A surface that is part oil and part charge poses an awkward problem for a binder. Its nonpolar side chains offer burial away from water, but covering the charged groups beside them is costly unless they find new partners. The target here, a type II toxin-antitoxin system HicB family antitoxin from Cyanophyceae, has such a surface, and the binder is a nanobody. All structures and binding outcomes described here are computed, and none has been measured.

The target sequence is: MKKNQQFTAIIEREGDGYVSLCPELDIASQGDTVEQAKNNLIEALELFFEVADPLEVQNRLRTEVFVTRVEVSVG

The starting nanobody is: QVQLVESGGGLVQAGGSLRLSCAASGFTGSIIQDWWYRQAPGKEREWVAAITTRTGRTWYADSVKGRFTISRDNAKNTVYLQMNSLKPEDTAVYYCNVLGYDNSGKLGLYWGQGTQVTVSA

The two are predicted to dock like this:
């Protein structure tokens, strides 16, 4: 049974564009805008799942990814 | 126009080694992901190995782990499969599969035509 599954997208500016990363699967993409970088990452993930072997996914998938902010003293 | 050209296949005795190459052209954007698959006569195509271009991390099917090594040369846009300690059950047509952006900037999956590997007892 197919189901939608959520993944983390980390998006940051690089030069005049944006890069996007799915840390759970170590798949990255890019775009000229934040929305493009996100949508391109989604497409890349969907294409990855069209071909990826279940054993590859099992061995590759990081099941606990935490993203947070920390405060540090900088001067 | 995207082209994937495999090479390096051939006939080898069991215990021998081969190095496969898959040269990619027609990608103006990043190649994101490379795979090797293989298909023996009368069997389904099976996954062999994967590598990401971002970190160079690799993954292998259990049947080849410790014997095969996937790698890539980013400057040449070429992915390799070093196959050591070959066994007759490794006999198959080997295909590279690439996820990446073509010359028009469109993301897609691309397959090579395959290269034959035959391992004699």

Numbering runs sequentially along each chain, without an antibody scheme. On the target, helices present nonpolar A44, L47, F48, V51 and L55 among polar N40, E43, E56 and R60, while strands supply L21, D26, I27 and S29. The nanobody meets these with all three CDR loops and with framework residues Y37 and W47. Each variant is built on and compared with the working design, meaning the best so far.

Q: Would L109F, in CDR3, be likely to loosen the binder's hold on the target?

A: Yes, the predicted hold is far weaker. The leucine packs against the target's L47 and V51. Phenylalanine keeps both and reaches F48, but the binder's W35 loses its packing on V51. The rigid ring may fit this patch poorly despite touching more of it. L109 stays.

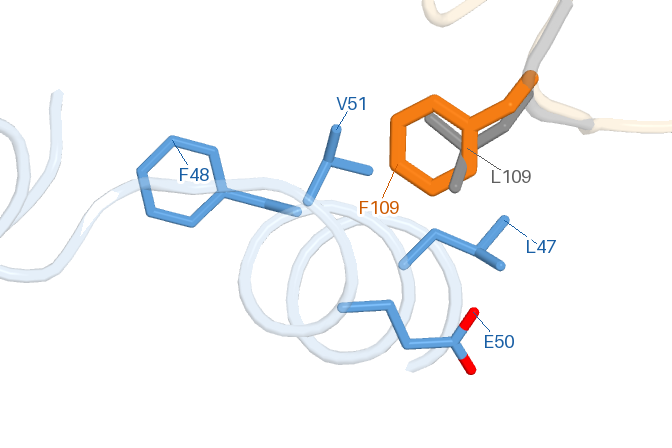
L109F beside the target's L47, F48, E50 and V51, with the old side chain gray, the new one orange and target residues blue. Throughout, dashed lines are the polar contacts of just the one model drawn; a bond that most other predictions lack is treated as absent in the text.

Q: Is R57Q, in CDR2, likely to make the binder stickier?

A: No, predicted binding is about the same. The arginine lies near the target's R62, which shares its positive charge. Neutral glutamine removes that pairing but only grazes D26 and R62. The repulsion may be mild to begin with, and the swap is not kept.

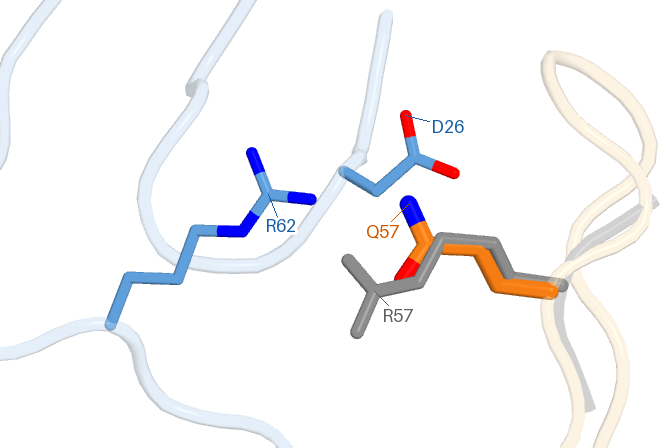
R57Q with the target's D26 and R62.

Q: What does T55H, in CDR2, mean for target engagement?

A: Probably little change. Threonine packs on the target's D26 and hydrogen-bonds to it. Histidine does both and also touches L21. Elsewhere, contacts come and go: the binder's R54 gains a salt bridge to E14, while its A50 slips off E56. Either side chain seems an adequate partner for the aspartate, and T55 remains.

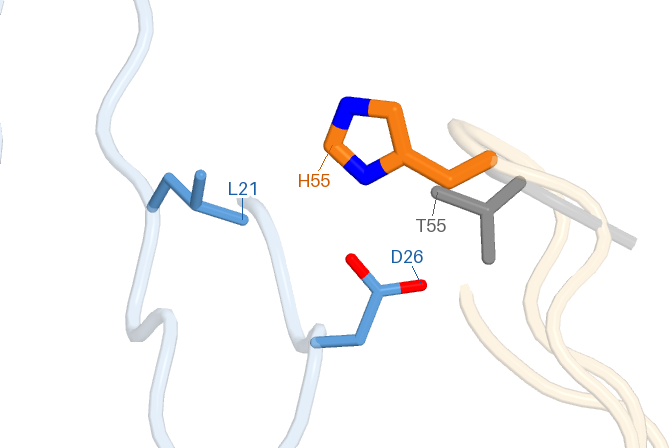
T55H with the target's L21 and D26.

Q: Can you tell whether L99N, in CDR3, damages the interface?

A: Yes, binding likely suffers. Leucine rests on the target's A44 and L47, which asparagine hardly reaches. Although the two are similar in shape, an amide is presumably a poor cover for side chains that offer no hydrogen bonds. The working design keeps L99.

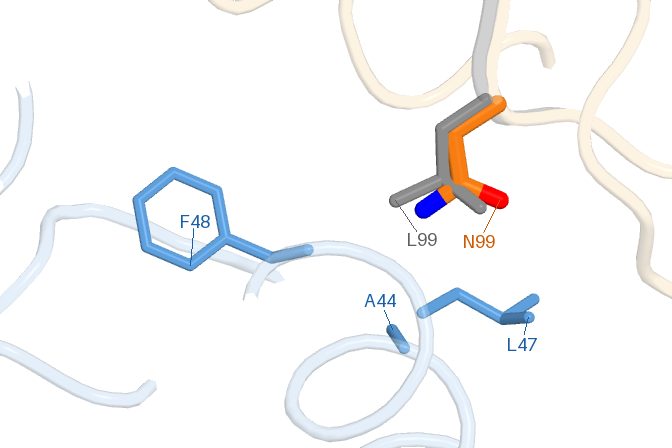
L99N with the target's A44, L47 and F48.

Q: Does L107V, in CDR3, compromise recognition of the target?

A: No, recognition is predicted to be essentially unaffected. Valine packs on the same target residues as leucine, namely E43, A44 and L47. The leucine's extra reach appears dispensable, but with no clear gain the swap is set aside.

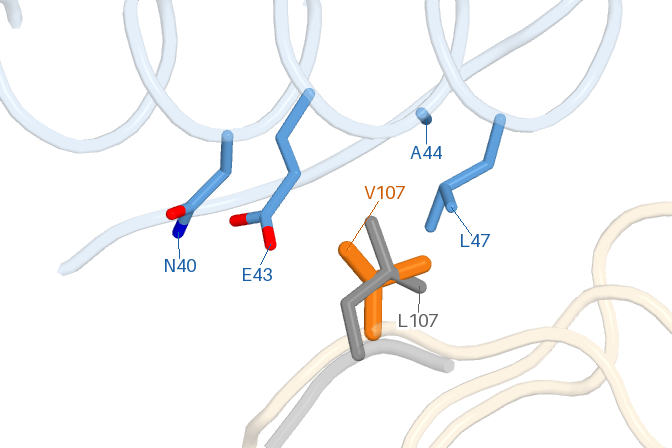
L107V with the target's N40, E43, A44 and L47.

Q: What happens to binding with W35I, in CDR1?

A: It is predicted to weaken. Tryptophan does two jobs, laying its rings against the target's F48 and V51 and donating a hydrogen bond to E56. Isoleucine does neither and only brushes E56 and R60. The indole, a broad nonpolar face with an NH on its edge, seems well matched to this mixed spot, and it stays.

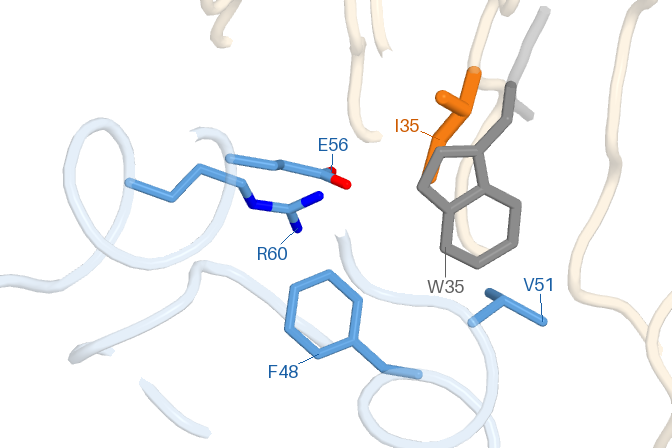
W35I with the target's F48, V51, E56 and R60.

Q: Would G108P, in CDR3, weaken the binder's grip?

A: Yes, it probably would. Glycine makes only glancing contact with the target's L47, and proline has no steady contact at all. So small a loss hardly explains the result. Proline restricts the backbone and might strain the loop between the binder's L107 and L109. Glycine is retained.

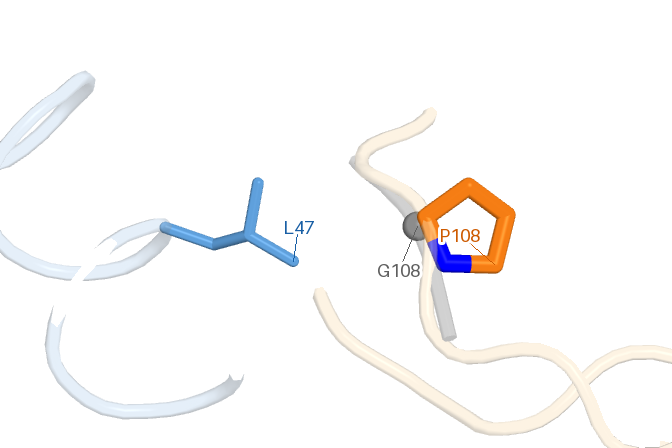
G108P with the target's L47.

Q: Is T52S, in CDR2, likely to make the nanobody cling more tightly?

A: Yes, tighter binding is predicted. Both residues hydrogen-bond to the target's D26, so the swap removes a methyl group while preserving that bond. The binder's I32 now packs on I27, and its W59 on E56. The smaller side chain may let nearby residues settle closer to the target. S52 enters the working design.

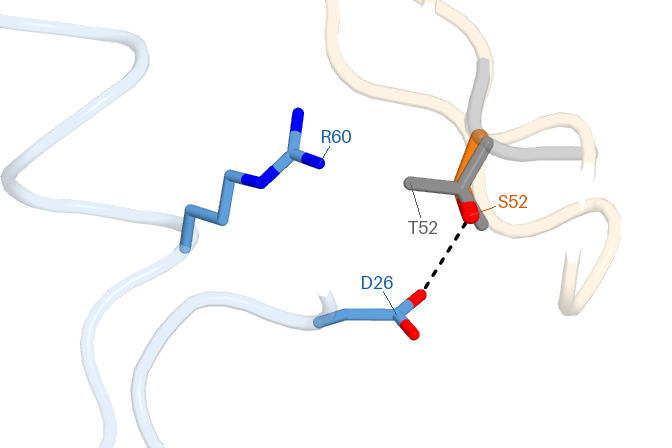
T52S with the target's D26 and R60.

Q: How should T55D, in CDR2, affect engagement?

A: Engagement is probably far weaker. Threonine's hydrogen bond and packing with the target's D26 give way to two negative charges side by side. The binder's I32 and W59 also lose their new contacts. Since histidine is tolerated here, the likely trouble is a repelling carboxylate where a hydrogen-bond donor used to be. T55 stays.

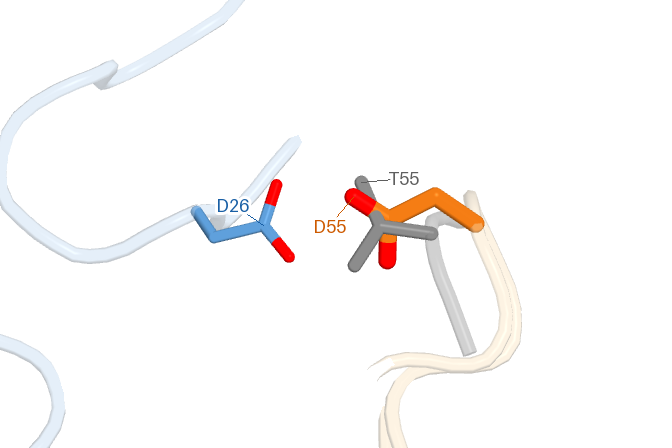
T55D with the target's D26.

Q: Does Y101W, in CDR3, harm the interface?

A: No, binding likely holds about level. Tyrosine hydrogen-bonds to the target's S29, whereas tryptophan gives up that bond and packs on N40. The exchange may be roughly even, or neither contact may count for much. The working design keeps its tyrosine.

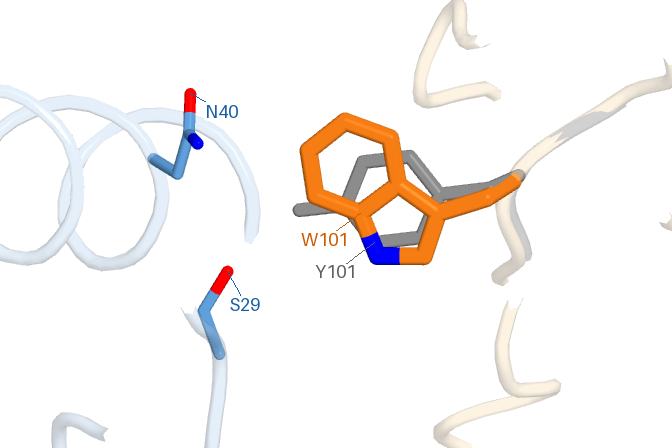
Y101W with the target's S29 and N40.

Q: Is recognition impaired by L107F, in CDR3?

A: Yes, predicted recognition is poorer. Phenylalanine touches the target's E43, A44 and L47 just as leucine does, but the binder's I32 comes away from I27. Given that valine is tolerated, the ring may be too bulky to sit here without shifting other contacts. It is not adopted.

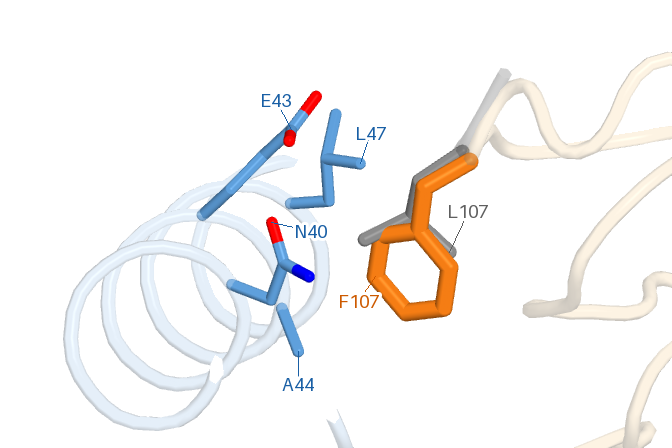
L107F with the target's N40, E43, A44 and L47.

Q: What happens if we go with L109F now that S52 is in place?

A: Predicted binding falls sharply. The ring packs on the target's L47 and V51, as leucine does, yet the binder's I32 loses I27 and its A50 loses E56. A large penalty in both backgrounds suggests that phenylalanine itself suits this position badly. L109 remains.

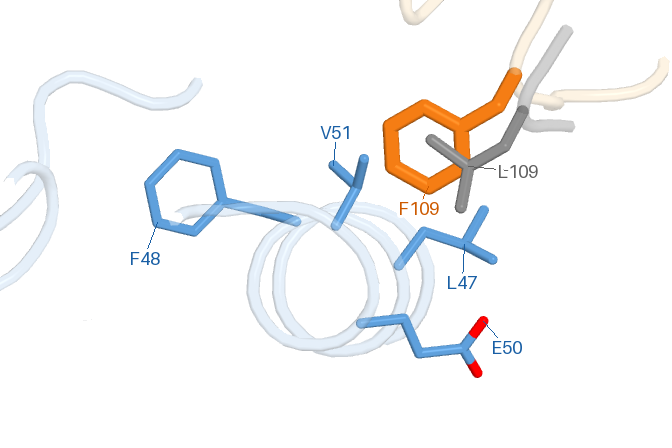
L109F in the S52 background, with the target's L47, F48, E50 and V51.

Q: Would Q33N, in CDR1, compromise the hold on the target?

A: Unlikely; the hold would probably tighten. Glutamine and asparagine each hydrogen-bond to the target's R60, and the only other change is that the binder's W59 stops packing on E56. The contacts do not explain the gain, though a shorter amide has less flexibility to lose on binding. N33 joins S52 in the working design.

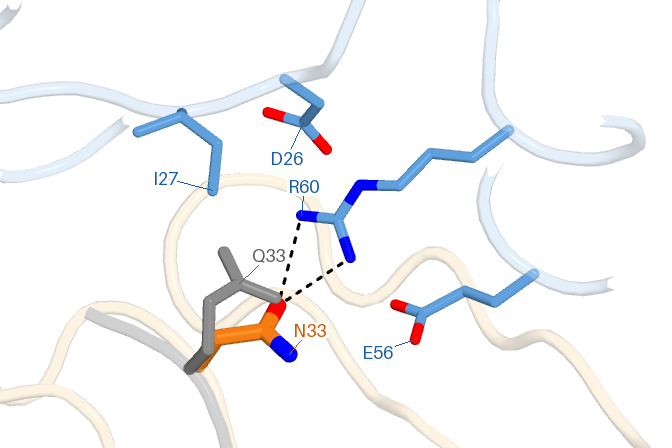
Q33N with the target's D26, I27, E56 and R60.

Q: Is N33L likely to give a stickier binder?

A: No, likely a much less sticky one. Leucine packs on the target's I27, F48 and R60 but cannot hydrogen-bond to the arginine. The binder's S52 also loses its bond to D26, and its I32 and A50 lose their packing, although its R57 gains a salt bridge to D26. Added nonpolar contact apparently cannot repay the disruption of this polar network. N33 stays.

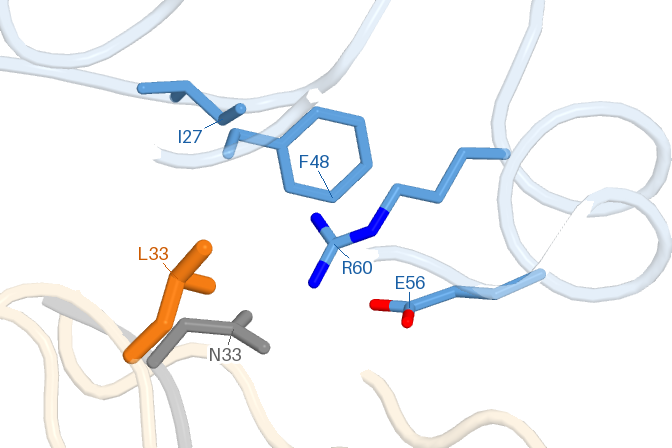
N33L with the target's I27, F48, E56 and R60.

Q: What is the consequence of making L107Y and L109M together in CDR3?

A: Probably much weaker engagement. Tyrosine hydrogen-bonds to the target's S29 and packs on S29, N40, E43 and A44, but leaves L47. Methionine keeps leucine's contacts with L47 and V51. Meanwhile, the binder's framework residues Y37 and W111 both lose packing on V51. A bulky ring at 107 is a plausible culprit, given the phenylalanine result, but the two swaps cannot be separated. Neither is kept.

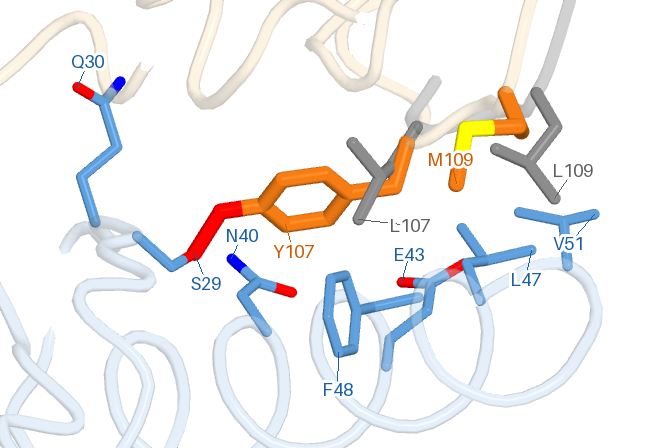
L107Y and L109M with the target's S29, Q30, N40, E43, L47, F48 and V51.

Q: Can you say whether I32F, in CDR1, hurts the interface?

A: Yes, binding is expected to suffer. Isoleucine packs on the target's I27, while phenylalanine lies further along the strand on A28 and S29. These small residues may be a poorer resting place for a nonpolar side chain. I32 is retained.

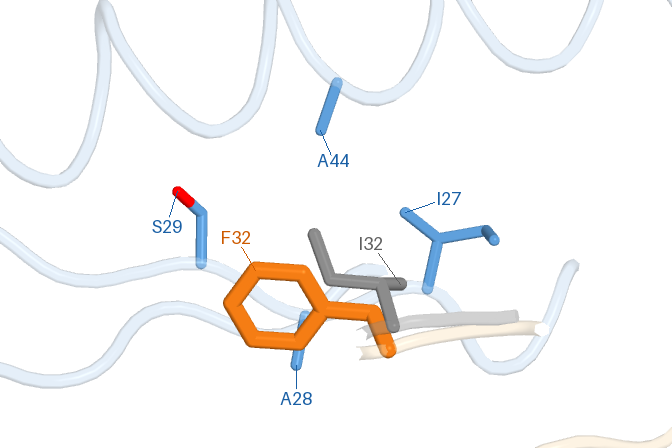
I32F with the target's I27, A28, S29 and A44.

Q: Does L109I, in CDR3, compromise recognition?

A: No, predicted recognition is much the same. Isoleucine preserves the packing on the target's L47 and V51. The binder's L99 gains F48, while its W111 loses V51. A branched aliphatic residue of leucine's size seems to fit either way, and the working design is unchanged.

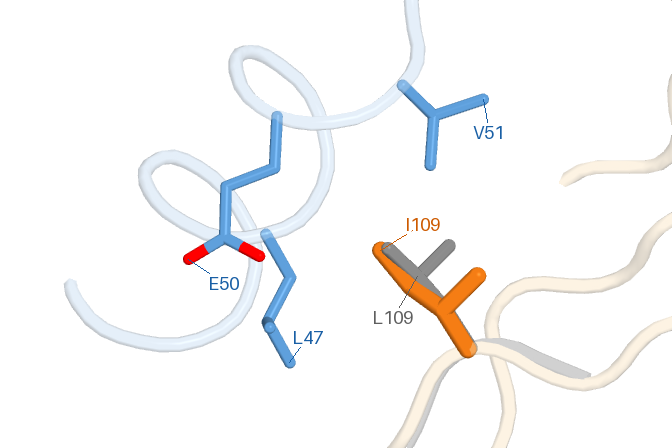
L109I with the target's L47, E50 and V51.

Q: What happens to binding if we pair T53V in CDR2 with L107N in CDR3?

A: It is predicted to improve. Binder position 53 has no steady target contact as either residue. At 107, asparagine gives up leucine's packing on the target's L47 but keeps E43 and A44. It adds hydrogen bonds to S29, E43 and the backbone of N40, and its own backbone bonds to E43 too. The binder's Y101 loses its bond to S29, while its W59 regains E56. A compact amide plausibly suits this polar edge, though no variant separates its effect from that of V53. Both swaps are carried forward.

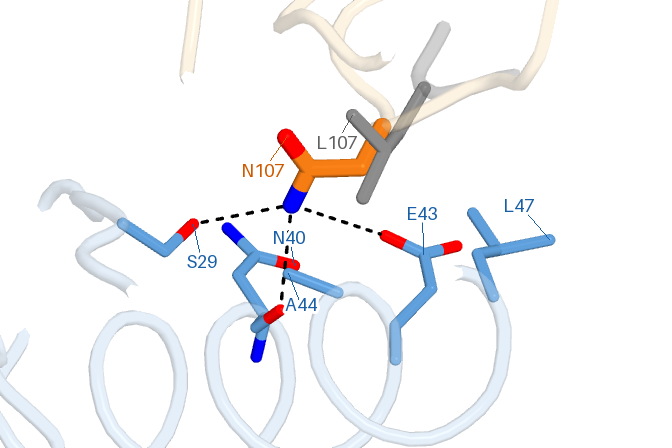
L107N with the target's S29, N40, E43 and A44, and with L47.

The best design overall carries Q33N, T52S, T53V and L107N. Its modelled interface is confident, and its predicted binding is far better than that of the starting nanobody.

Its sequence is: QVQLVESGGGLVQAGGSLRLSCAASGFTGSIINDWWYRQAPGKEREWVAAISVRTGRTWYADSVKGRFTISRDNAKNTVYLQMNSLKPEDTAVYYCNVLGYDNSGKNGLYWGQGTQVTVSA

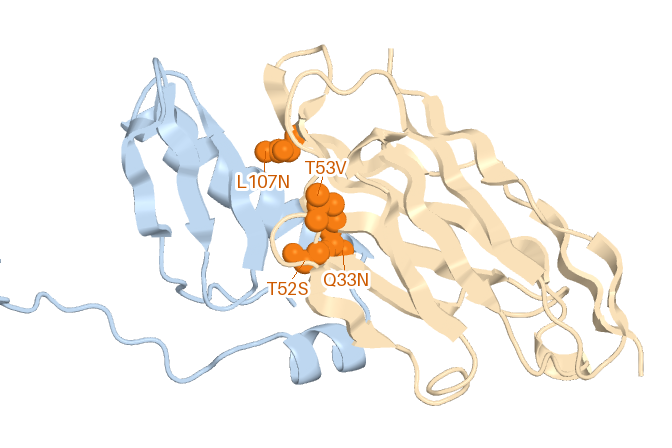
The whole final complex, with the target pale blue, the binder pale orange and side chains that differ from the start shown as orange spheres.

The predictions favor a binder that covers the target's nonpolar patch at L47, F48 and V51 with closely fitting side chains: leucine at 99, leucine or isoleucine at 109, and tryptophan at 35, which also bonds to E56. Isoleucine at 32 covers the target's I27. The binder's Y37, W47, R54 and W59 make further contacts, but their importance is untested.

Around that patch, the predictions favor compact hydrogen-bonding residues: asparagine at 33 for the target's R60, serine at 52 and threonine or histidine at 55 for D26, and asparagine at 107, tested only alongside V53, for S29, N40 and E43. They disfavor phenylalanine at 32, 107 or 109, proline at 108, a negative charge facing D26, leucine in place of the amide at 33, and an amide in place of the leucine at 99.